# Editing a nanobody against a Runella DUF2442 protein

The surface this nanobody covers is a patch of β-strands, with a short helix on one side and an acidic loop on the other. It belongs to a DUF2442 domain-containing protein from Runella, and the sequence here may be just one domain of it.

Target: MTQLQGYIGIQPTIKKIGFTSGGKMSVEFLDGRKIVTPLNRFPSIEKLSAQQRKAWQIIDGIMFSFVDCDEVYHISQLLGKDEFEK

Starting nanobody: EVQLVESGGGLVQAGGSLRLSCAASGFTISNAVAYWYRQAPGKEREWVAAIFRSGNTIYADSVKGRFTISRDNSKNTVYLQMNSLKPEDTAVYYCNVAFRISLGTRETYWGQGTQVTVSS

Predicted complex (target, then binder):
């Protein structure tokens, strides 16, 4: 049997949300992976103050929001897929 | 101290309706984002709905069109109106709130849960 490599079968679960000095958002996962993304495609996050950005909430391990932001974001949006439809 | 008390759960036939309440004390509900979650037997807890400080709402796909989250600031209470209930909606329902105290500190609190059972 061939052993699997990479993160095949390992659910990406959010550990925390952070922000870099260059104005990018970092999403860190429990398994050690981290995605760093510019905020120009996330205007509702981009407009938050530094203090408002600290008040993030993790939802179901795969989504996040901020107290001062009217949006819920899915981790797949960081990789180009929209999981939310109205 | 901060407390959240859910009520309004019960037994209802499929197709029926229930209205859940989450009464808040120790803080002002309009300063918080409020959520409803549910946990069915043998399953992980899952998010159902959110109401933001602005009053905007968002729903999980499984409940869109059937459930409505709302807030009454004069009663310091968040509601979940559940219509067209299905047996798969059977779960313990929890309210959860998040708010900032002082710039940079987030507080989050959970209620005890209320049981909803939908019979066919």
């Amino acid at each position: 049997m061939t052993q699997l490599q990479g993160y095949i079968g390992i659910q990406p679960t959010i550990k925390k949300i952070g922000f870099t000095s260059g104005g990018k958002m970092s999403v860190e996962f429990l398994d050690g992976r981290k995605i760093v993304t510019p905020l120009n495609r996330f205007p509702s996050i981009e407009k938050l103050s530094a203090q408002q950005r600290k008040a993030w909430q993790i939802i179901d391990g795969i989504m996040f929001s901020f107290v001062d932001c009217d949006e819920v974001y899915h981790i797949s949006q960081l990789l180009g897929k929209d999981e939310f439809e109205k | 101290e901060v407390q959240l008390v859910e009520s309004g759960g019960g037994l209802v036939q499929a197709g029926g309706s229930l209205r859940l309440s989450c009464a808040a004390s120790g803080f002002t509900i309009s300063n918080a984002v409020a959520y409803w979650y549910r946990q069915a037997p043998g399953k992980e807890r899952e998010w159902v709905a959110a109401i933001f400080r602005s009053g905007n709402t968002i729903y999980a796909d499984s409940v869109k069109g059937r459930f409505t989250i709302s807030r009454d600031n004069s009663k310091n209470t968040v509601y979940l109106q559940m219509n067209s209930l299905k047996p798969e909606d059977t779960a313990v329902y929890y309210c959860n709130v998040a708010f900032r105290i002082s710039l940079g500190t987030r507080e989050t609190y959970w209620g005890q849960g209320t049981q909803v059972t939908v019979s066919s």

The effects below come from predicted structures and computed outcomes, so real binding may differ. Residues are numbered sequentially along each chain, without an antibody numbering scheme.

At the start, the binder's CDR2 faces the target's acidic loop, including D68 and D70. Binder Y35 and W47 lie over the strands around target I59, while CDR3 reaches toward the helix and target A55. Each round edits the baseline, meaning the best design so far.

## Round 1: F52M

How does F52M affect the favourability of binding? It is predicted to fall sharply.

The binder's F52, in CDR2, rests against target C69, D70 and V72. With methionine, the model finds no convincing placement for the nanobody. In this version of the loop, a flexible chain may be a poor substitute for a rigid ring. The baseline stays.

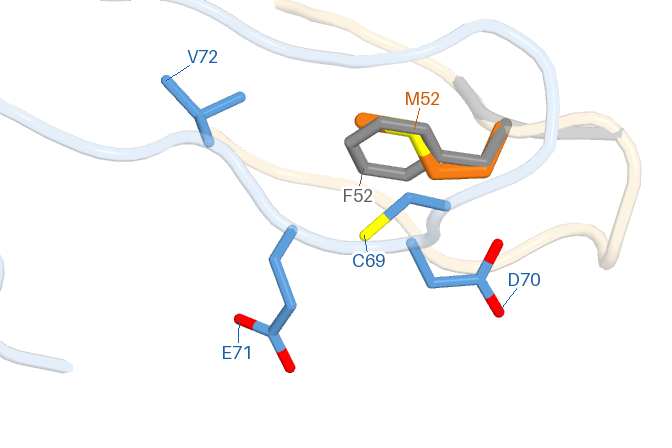
F52M laid onto the earlier pose near target C69, D70, E71 and V72, with the old side chain gray, the new one orange and target residues blue. Here and below, any dashes link polar atoms that lie close in one sampled model; the description keeps to bonds found in a majority of the models.

## Round 2: S54T

Does S54T disrupt association with the target? Yes, the predicted disruption is severe.

Binder S54, also in CDR2, hydrogen-bonds to target D70. Threonine keeps the hydroxyl, yet the complex becomes uncertain. Its extra methyl group may crowd the turn or restrict the backbone. Serine stays.

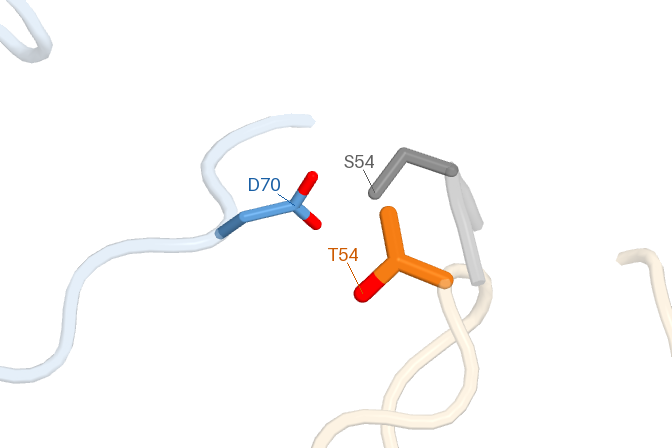
S54T beside target D70.

## Round 3: S54G

Does S54G help or harm binding? It helps, according to the prediction.

The serine hydroxyl is gone, but G54 bonds to target D70 through its backbone. Binder N56 trades its earlier hydrogen bond to D70 for one to that residue's backbone, and binder F52 gains contact with target I59 and S65. Glycine's freedom probably lets the turn settle around the aspartate, which would also fit threonine's poor showing. S54G joins the baseline.

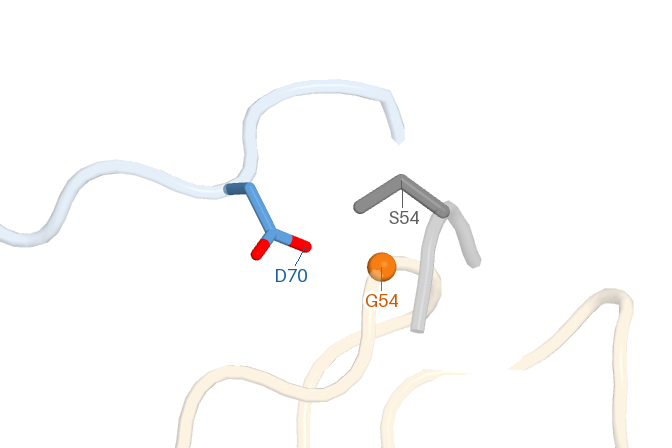
S54G beside target D70.

## Round 4: R53F/L103I

Should we worry about R53F/L103I? Yes, binding is predicted to get much worse.

Binder R53, in CDR2, lies against target V67 and forms a salt bridge with D68. Binder L103, in CDR3, only grazes target Q51. The variant has no reliable docking position. Phenylalanine cannot replace the charge, making it the likelier cause, but the pair does not separate the effects. Neither edit is kept.

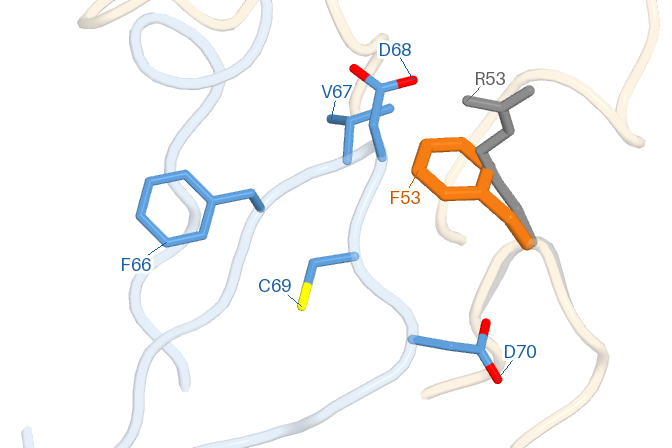
R53F laid onto the earlier pose, near target V67, D68 and D70.

## Round 5: N56S

Should N56S be a priority to make? No, predicted binding drops steeply.

The binder's N56 helps CDR2 hold target D70 through hydrogen bonds involving both residues' backbones. Serine leaves the model unsure where the binder sits. It may be too short to stand in for the amide, or less suited to the turn's shape. Asparagine stays.

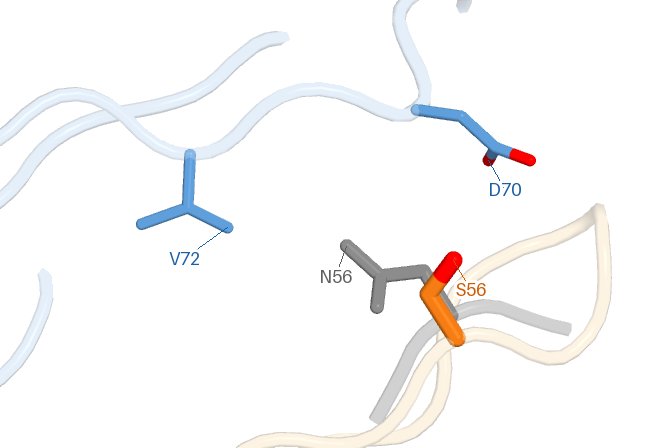
N56S near target D70 and V72.

## Round 6: R53V

Before R53V goes on the order sheet, does it hurt binding? Yes, predicted binding suffers badly.

Valine could offer a hydrophobic surface to target V67, but it has neither the reach nor the charge to pair with D68. No dependable complex emerges. This time the arginine changes alone, which strengthens the case that its salt bridge matters. The baseline keeps R53.

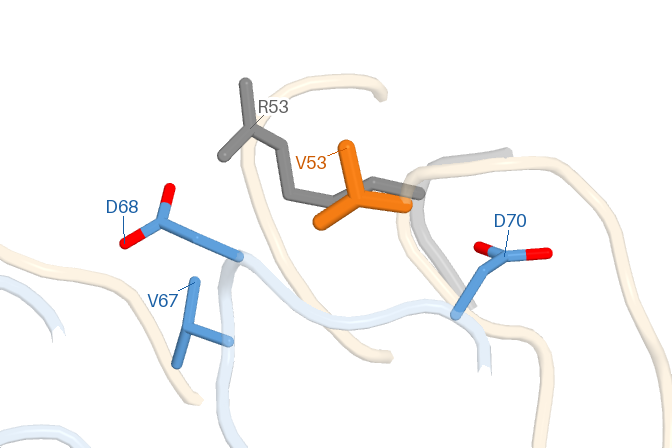
R53V laid onto the earlier pose, near target V67, D68 and D70.

## Round 7: R53L/F99V

What does R53L/F99V do to the favourability of binding? It goes far down in the prediction.

Leucine is longer than valine but equally unable to form the salt bridge with target D68. Meanwhile, F99V shrinks a CDR3 side chain that only brushes target V67. The binder's placement is again unresolved. Lost charge fits the earlier results, though F99V may contribute too. Both edits are dropped.

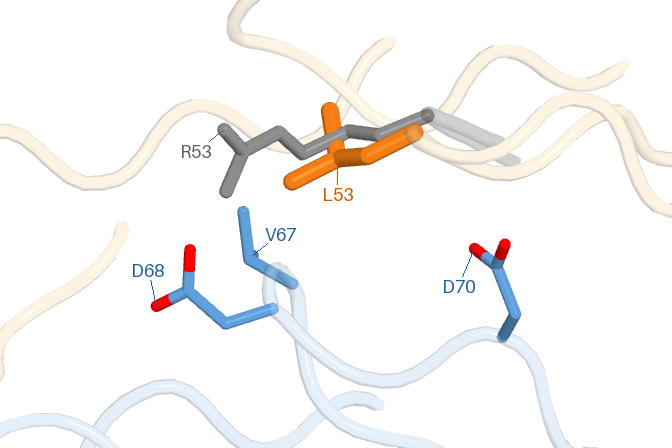
R53L near target V67, D68 and D70.

## Round 8: Y35D

Does Y35D disrupt association? Yes, the model expects a large loss.

Binder Y35, in CDR1, hydrogen-bonds to target Q57 and leans on I59. Aspartate is much shorter and brings a negative charge to that hydrophobic neighbour. It probably cannot do either of tyrosine's jobs, and the model settles on no clear arrangement. Tyrosine stays.

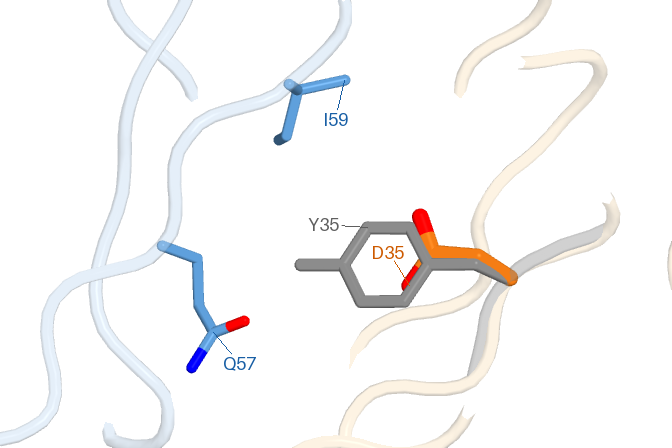
Y35D laid onto the earlier pose, near target Q57 and I59.

## Round 9: A98Y

Plainly, does A98Y help or harm? It harms predicted binding, by a lot.

The binder's A98, early in CDR3, makes only glancing contact with target Q57 and V67. With tyrosine there is no trustworthy pose. A light contact need not mean spare room, and the ring may simply be too large. The edit is dropped.

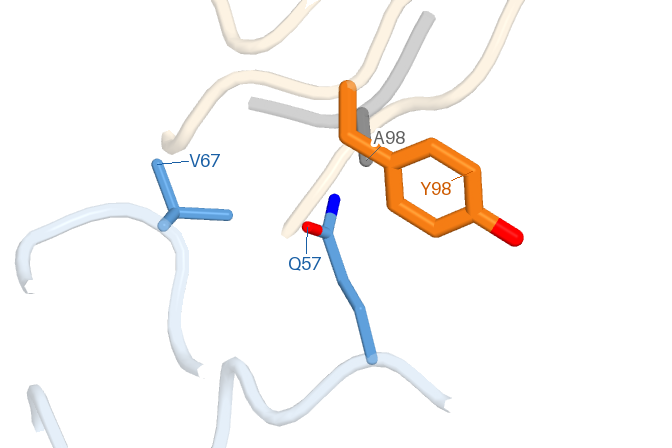
A98Y near target Q57 and V67.

## Round 10: A98P

Is there reason to fear A98P? Yes, binding is expected to worsen greatly.

Proline adds far less bulk beside target Q57 and V67, yet the docking is just as unresolved. It removes a backbone NH and constrains the chain, so it may distort the base of CDR3. Alanine stays.

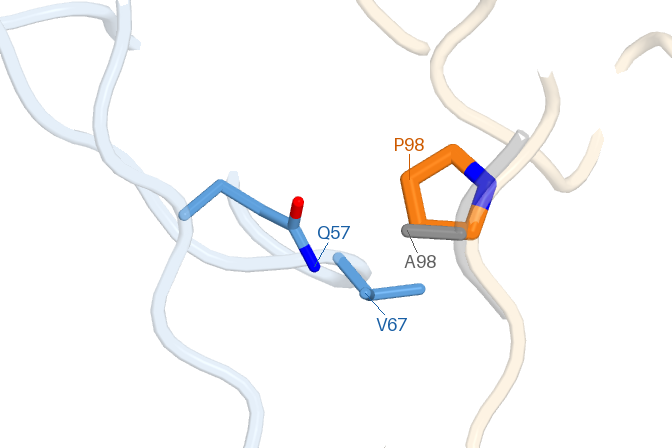
A98P near target Q57 and V67.

## Round 11: A98V/G104P

Does A98V/G104P deserve priority? No, predicted binding falls.

In CDR3, V98 now presses against target Q57. Binder G104 had a backbone hydrogen bond to target Q51, whereas P104 merely skims Q51 and K54. Binder L103 gains contact with Q51, but binder V33 loses target V67 and binder R100 loses target Q52.

The loop seems to shift, giving up more than it gains. The cost cannot be assigned to either edit, and neither is kept.

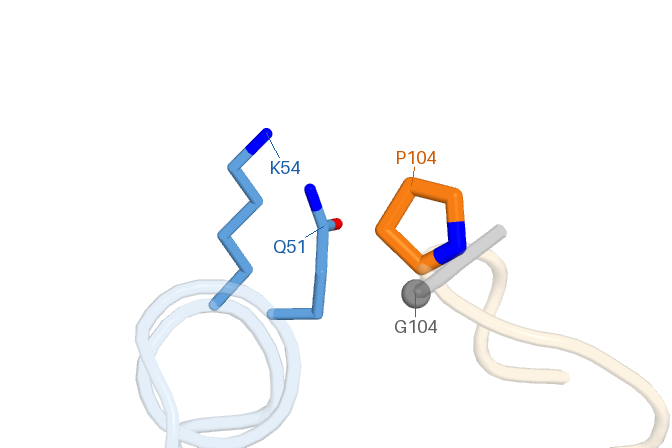
G104P near target Q51 and K54.

## Round 12: G104M

If we order G104M, does binding suffer? Yes, heavily, in the prediction.

Methionine retains the backbone NH that proline lacks, yet the model cannot place this variant with confidence. Together with the proline variant, that suggests glycine's small size or backbone freedom suits the approach to target Q51. G104 stays.

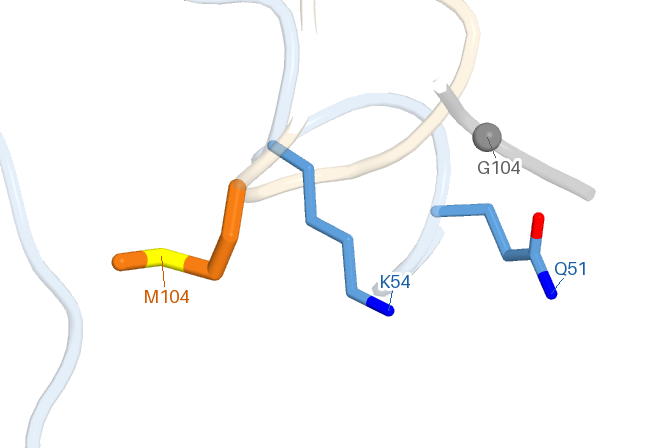
G104M laid onto the earlier pose, near target Q51 and K54.

## Round 13: F99L

How does the favourability of binding respond to F99L? It is predicted to go down.

Leucine brushes target V67 just as the binder's phenylalanine does, so the contacts do not explain the loss. The ring might support CDR3's own shape. The baseline keeps F99.

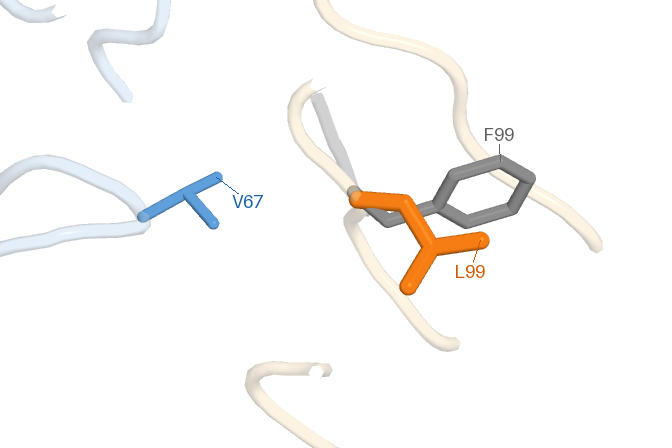
F99L near target V67.

## Round 14: F52M

Does F52M disrupt association on the current baseline? No, it is predicted to promote it.

Here binder F52 sits against target I59, S65 and V72. Methionine keeps V72 and meets D70 in place of I59 and S65, while binder I58 gains contact with target M63.

The only difference from round 1 is glycine at binder position 54. That turn may allow a flexible side chain to fit where it could not with serine present. An edit's value can depend on its neighbours, and F52M now joins the baseline.

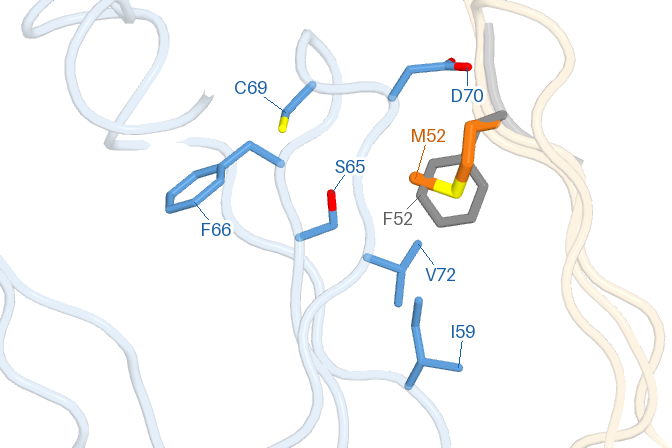
F52M near target I59, S65, D70 and V72.

## Round 15: R106A/T108N

Does R106A/T108N help or harm? The prediction says it helps.

Both edits are in CDR3. Binder R106 rests on target A55 and hydrogen-bonds to the backbone of target W56. Alanine keeps the A55 contact and gives up the bond. Binder T108 has no consistent partner, but asparagine hydrogen-bonds to target Q57.

The new amide pairing may outweigh the lost bond, or removing the long arginine may ease the fit. Neither edit is tested alone, and both are carried forward.

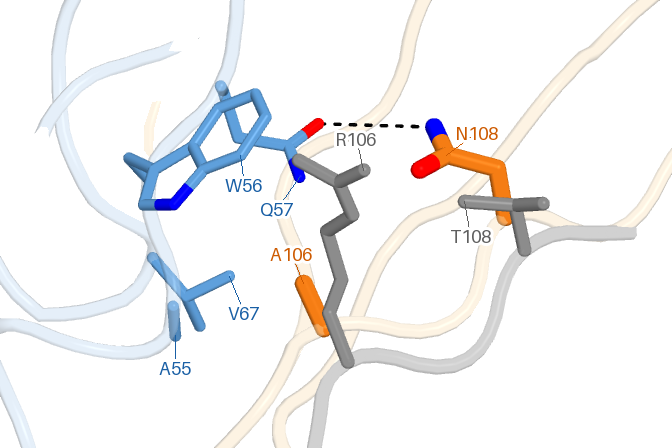
R106A/T108N near target A55, W56, Q57 and V67.

## Round 16: G54T/R100P

Should G54T/R100P worry us? Yes, predicted binding is far weaker.

Binder G54 holds target D70 through its backbone, where threonine has already fared poorly. Binder R100, in CDR3, lies along target Q52 and A55 and forms a salt bridge with D68. Proline removes that charge and stiffens the loop. No credible pose results, and either edit could be responsible. Both are dropped.

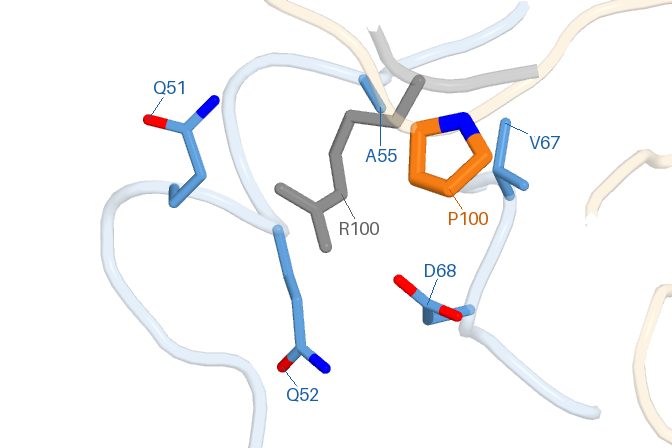
R100P near target Q52, A55, V67 and D68.

## Round 17: R53K/T105G

Should we prioritize R53K/T105G? There is no particular reason to, as predicted binding is about the same.

Lysine preserves both the contact with target V67 and the salt bridge with D68. In CDR3, binder T105 grazes target K54 and A55, and glycine adds only a faint touch on Q51. Set against the hydrophobic replacements, this suggests that position 53 needs a long, positive side chain, though not necessarily arginine. The baseline is unchanged.

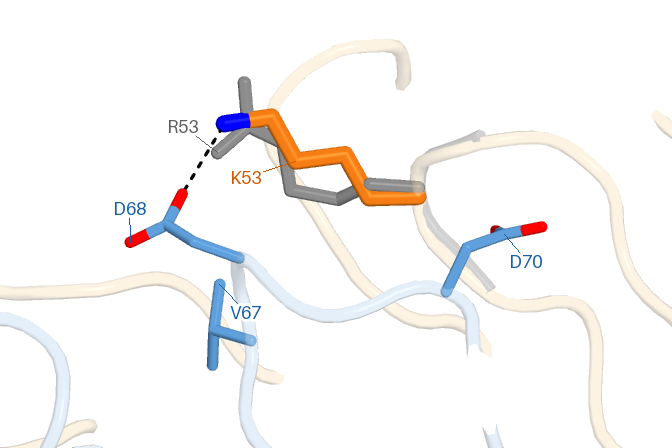
R53K near target V67, D68 and D70.

## Round 18: N31G

Would ordering N31G cost us binding? No, it is predicted to be essentially neutral.

Binder position 31, in CDR1, only skims target V67 with either residue. Binder R53 shifts its packing from target V67 to D68. The asparagine appears to contribute little, but removing it brings no gain, so the baseline stays.

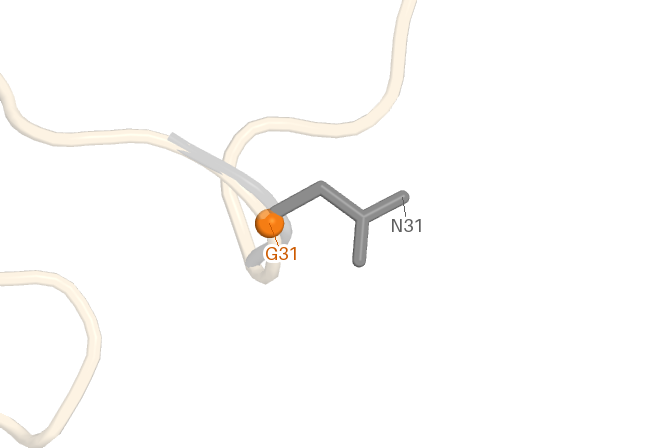
N31G, with no target residue close enough to be drawn.

## What this target wants

The best design carries F52M/S54G/R106A/T108N. Its predicted binding is far better than the starting nanobody's, and its interface is confidently modelled.

Final nanobody: EVQLVESGGGLVQAGGSLRLSCAASGFTISNAVAYWYRQAPGKEREWVAAIMRGGNTIYADSVKGRFTISRDNSKNTVYLQMNSLKPEDTAVYYCNVAFRISLGTAENYWGQGTQVTVSS

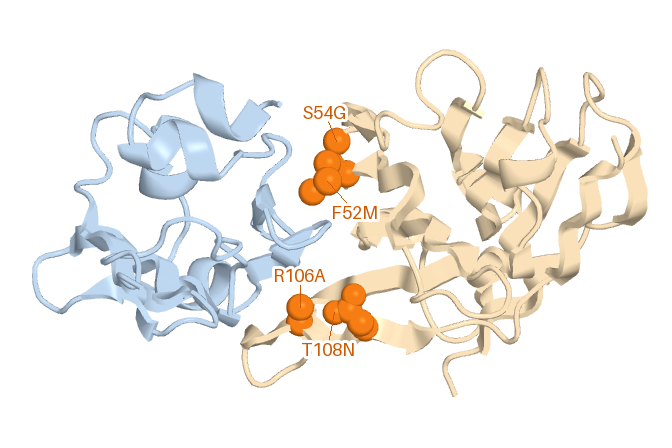
The final complex, with the target pale blue, the binder pale orange and side chains that differ from the start shown as orange spheres.

At the target's acidic loop, the predictions favor long, positive side chains facing D68: arginine or lysine at binder position 53, alongside R100. Target D70 is held by the backbone of a compact turn made of binder G54, G55 and N56. With that turn in place, methionine is favored at binder position 52, against target D70 and V72.

Across the strands, the favored design covers target I59 and M63 with the hydrophobic binder residues W47 and I58, while binder V33 meets target V67. Binder Y35 serves both target I59 and Q57. Binder N108 also bonds to Q57, and is favored as a pair with A106. Binder G104 stays small and flexible, with its backbone bonded to that of target A55 in the final model.

The predictions argue against hydrophobic replacements at binder position 53, threonine at 54, serine at 56, aspartate at 35, tyrosine or proline at 98, and bulk at 104. They also favor keeping binder F99, even though its contact with the target is slight.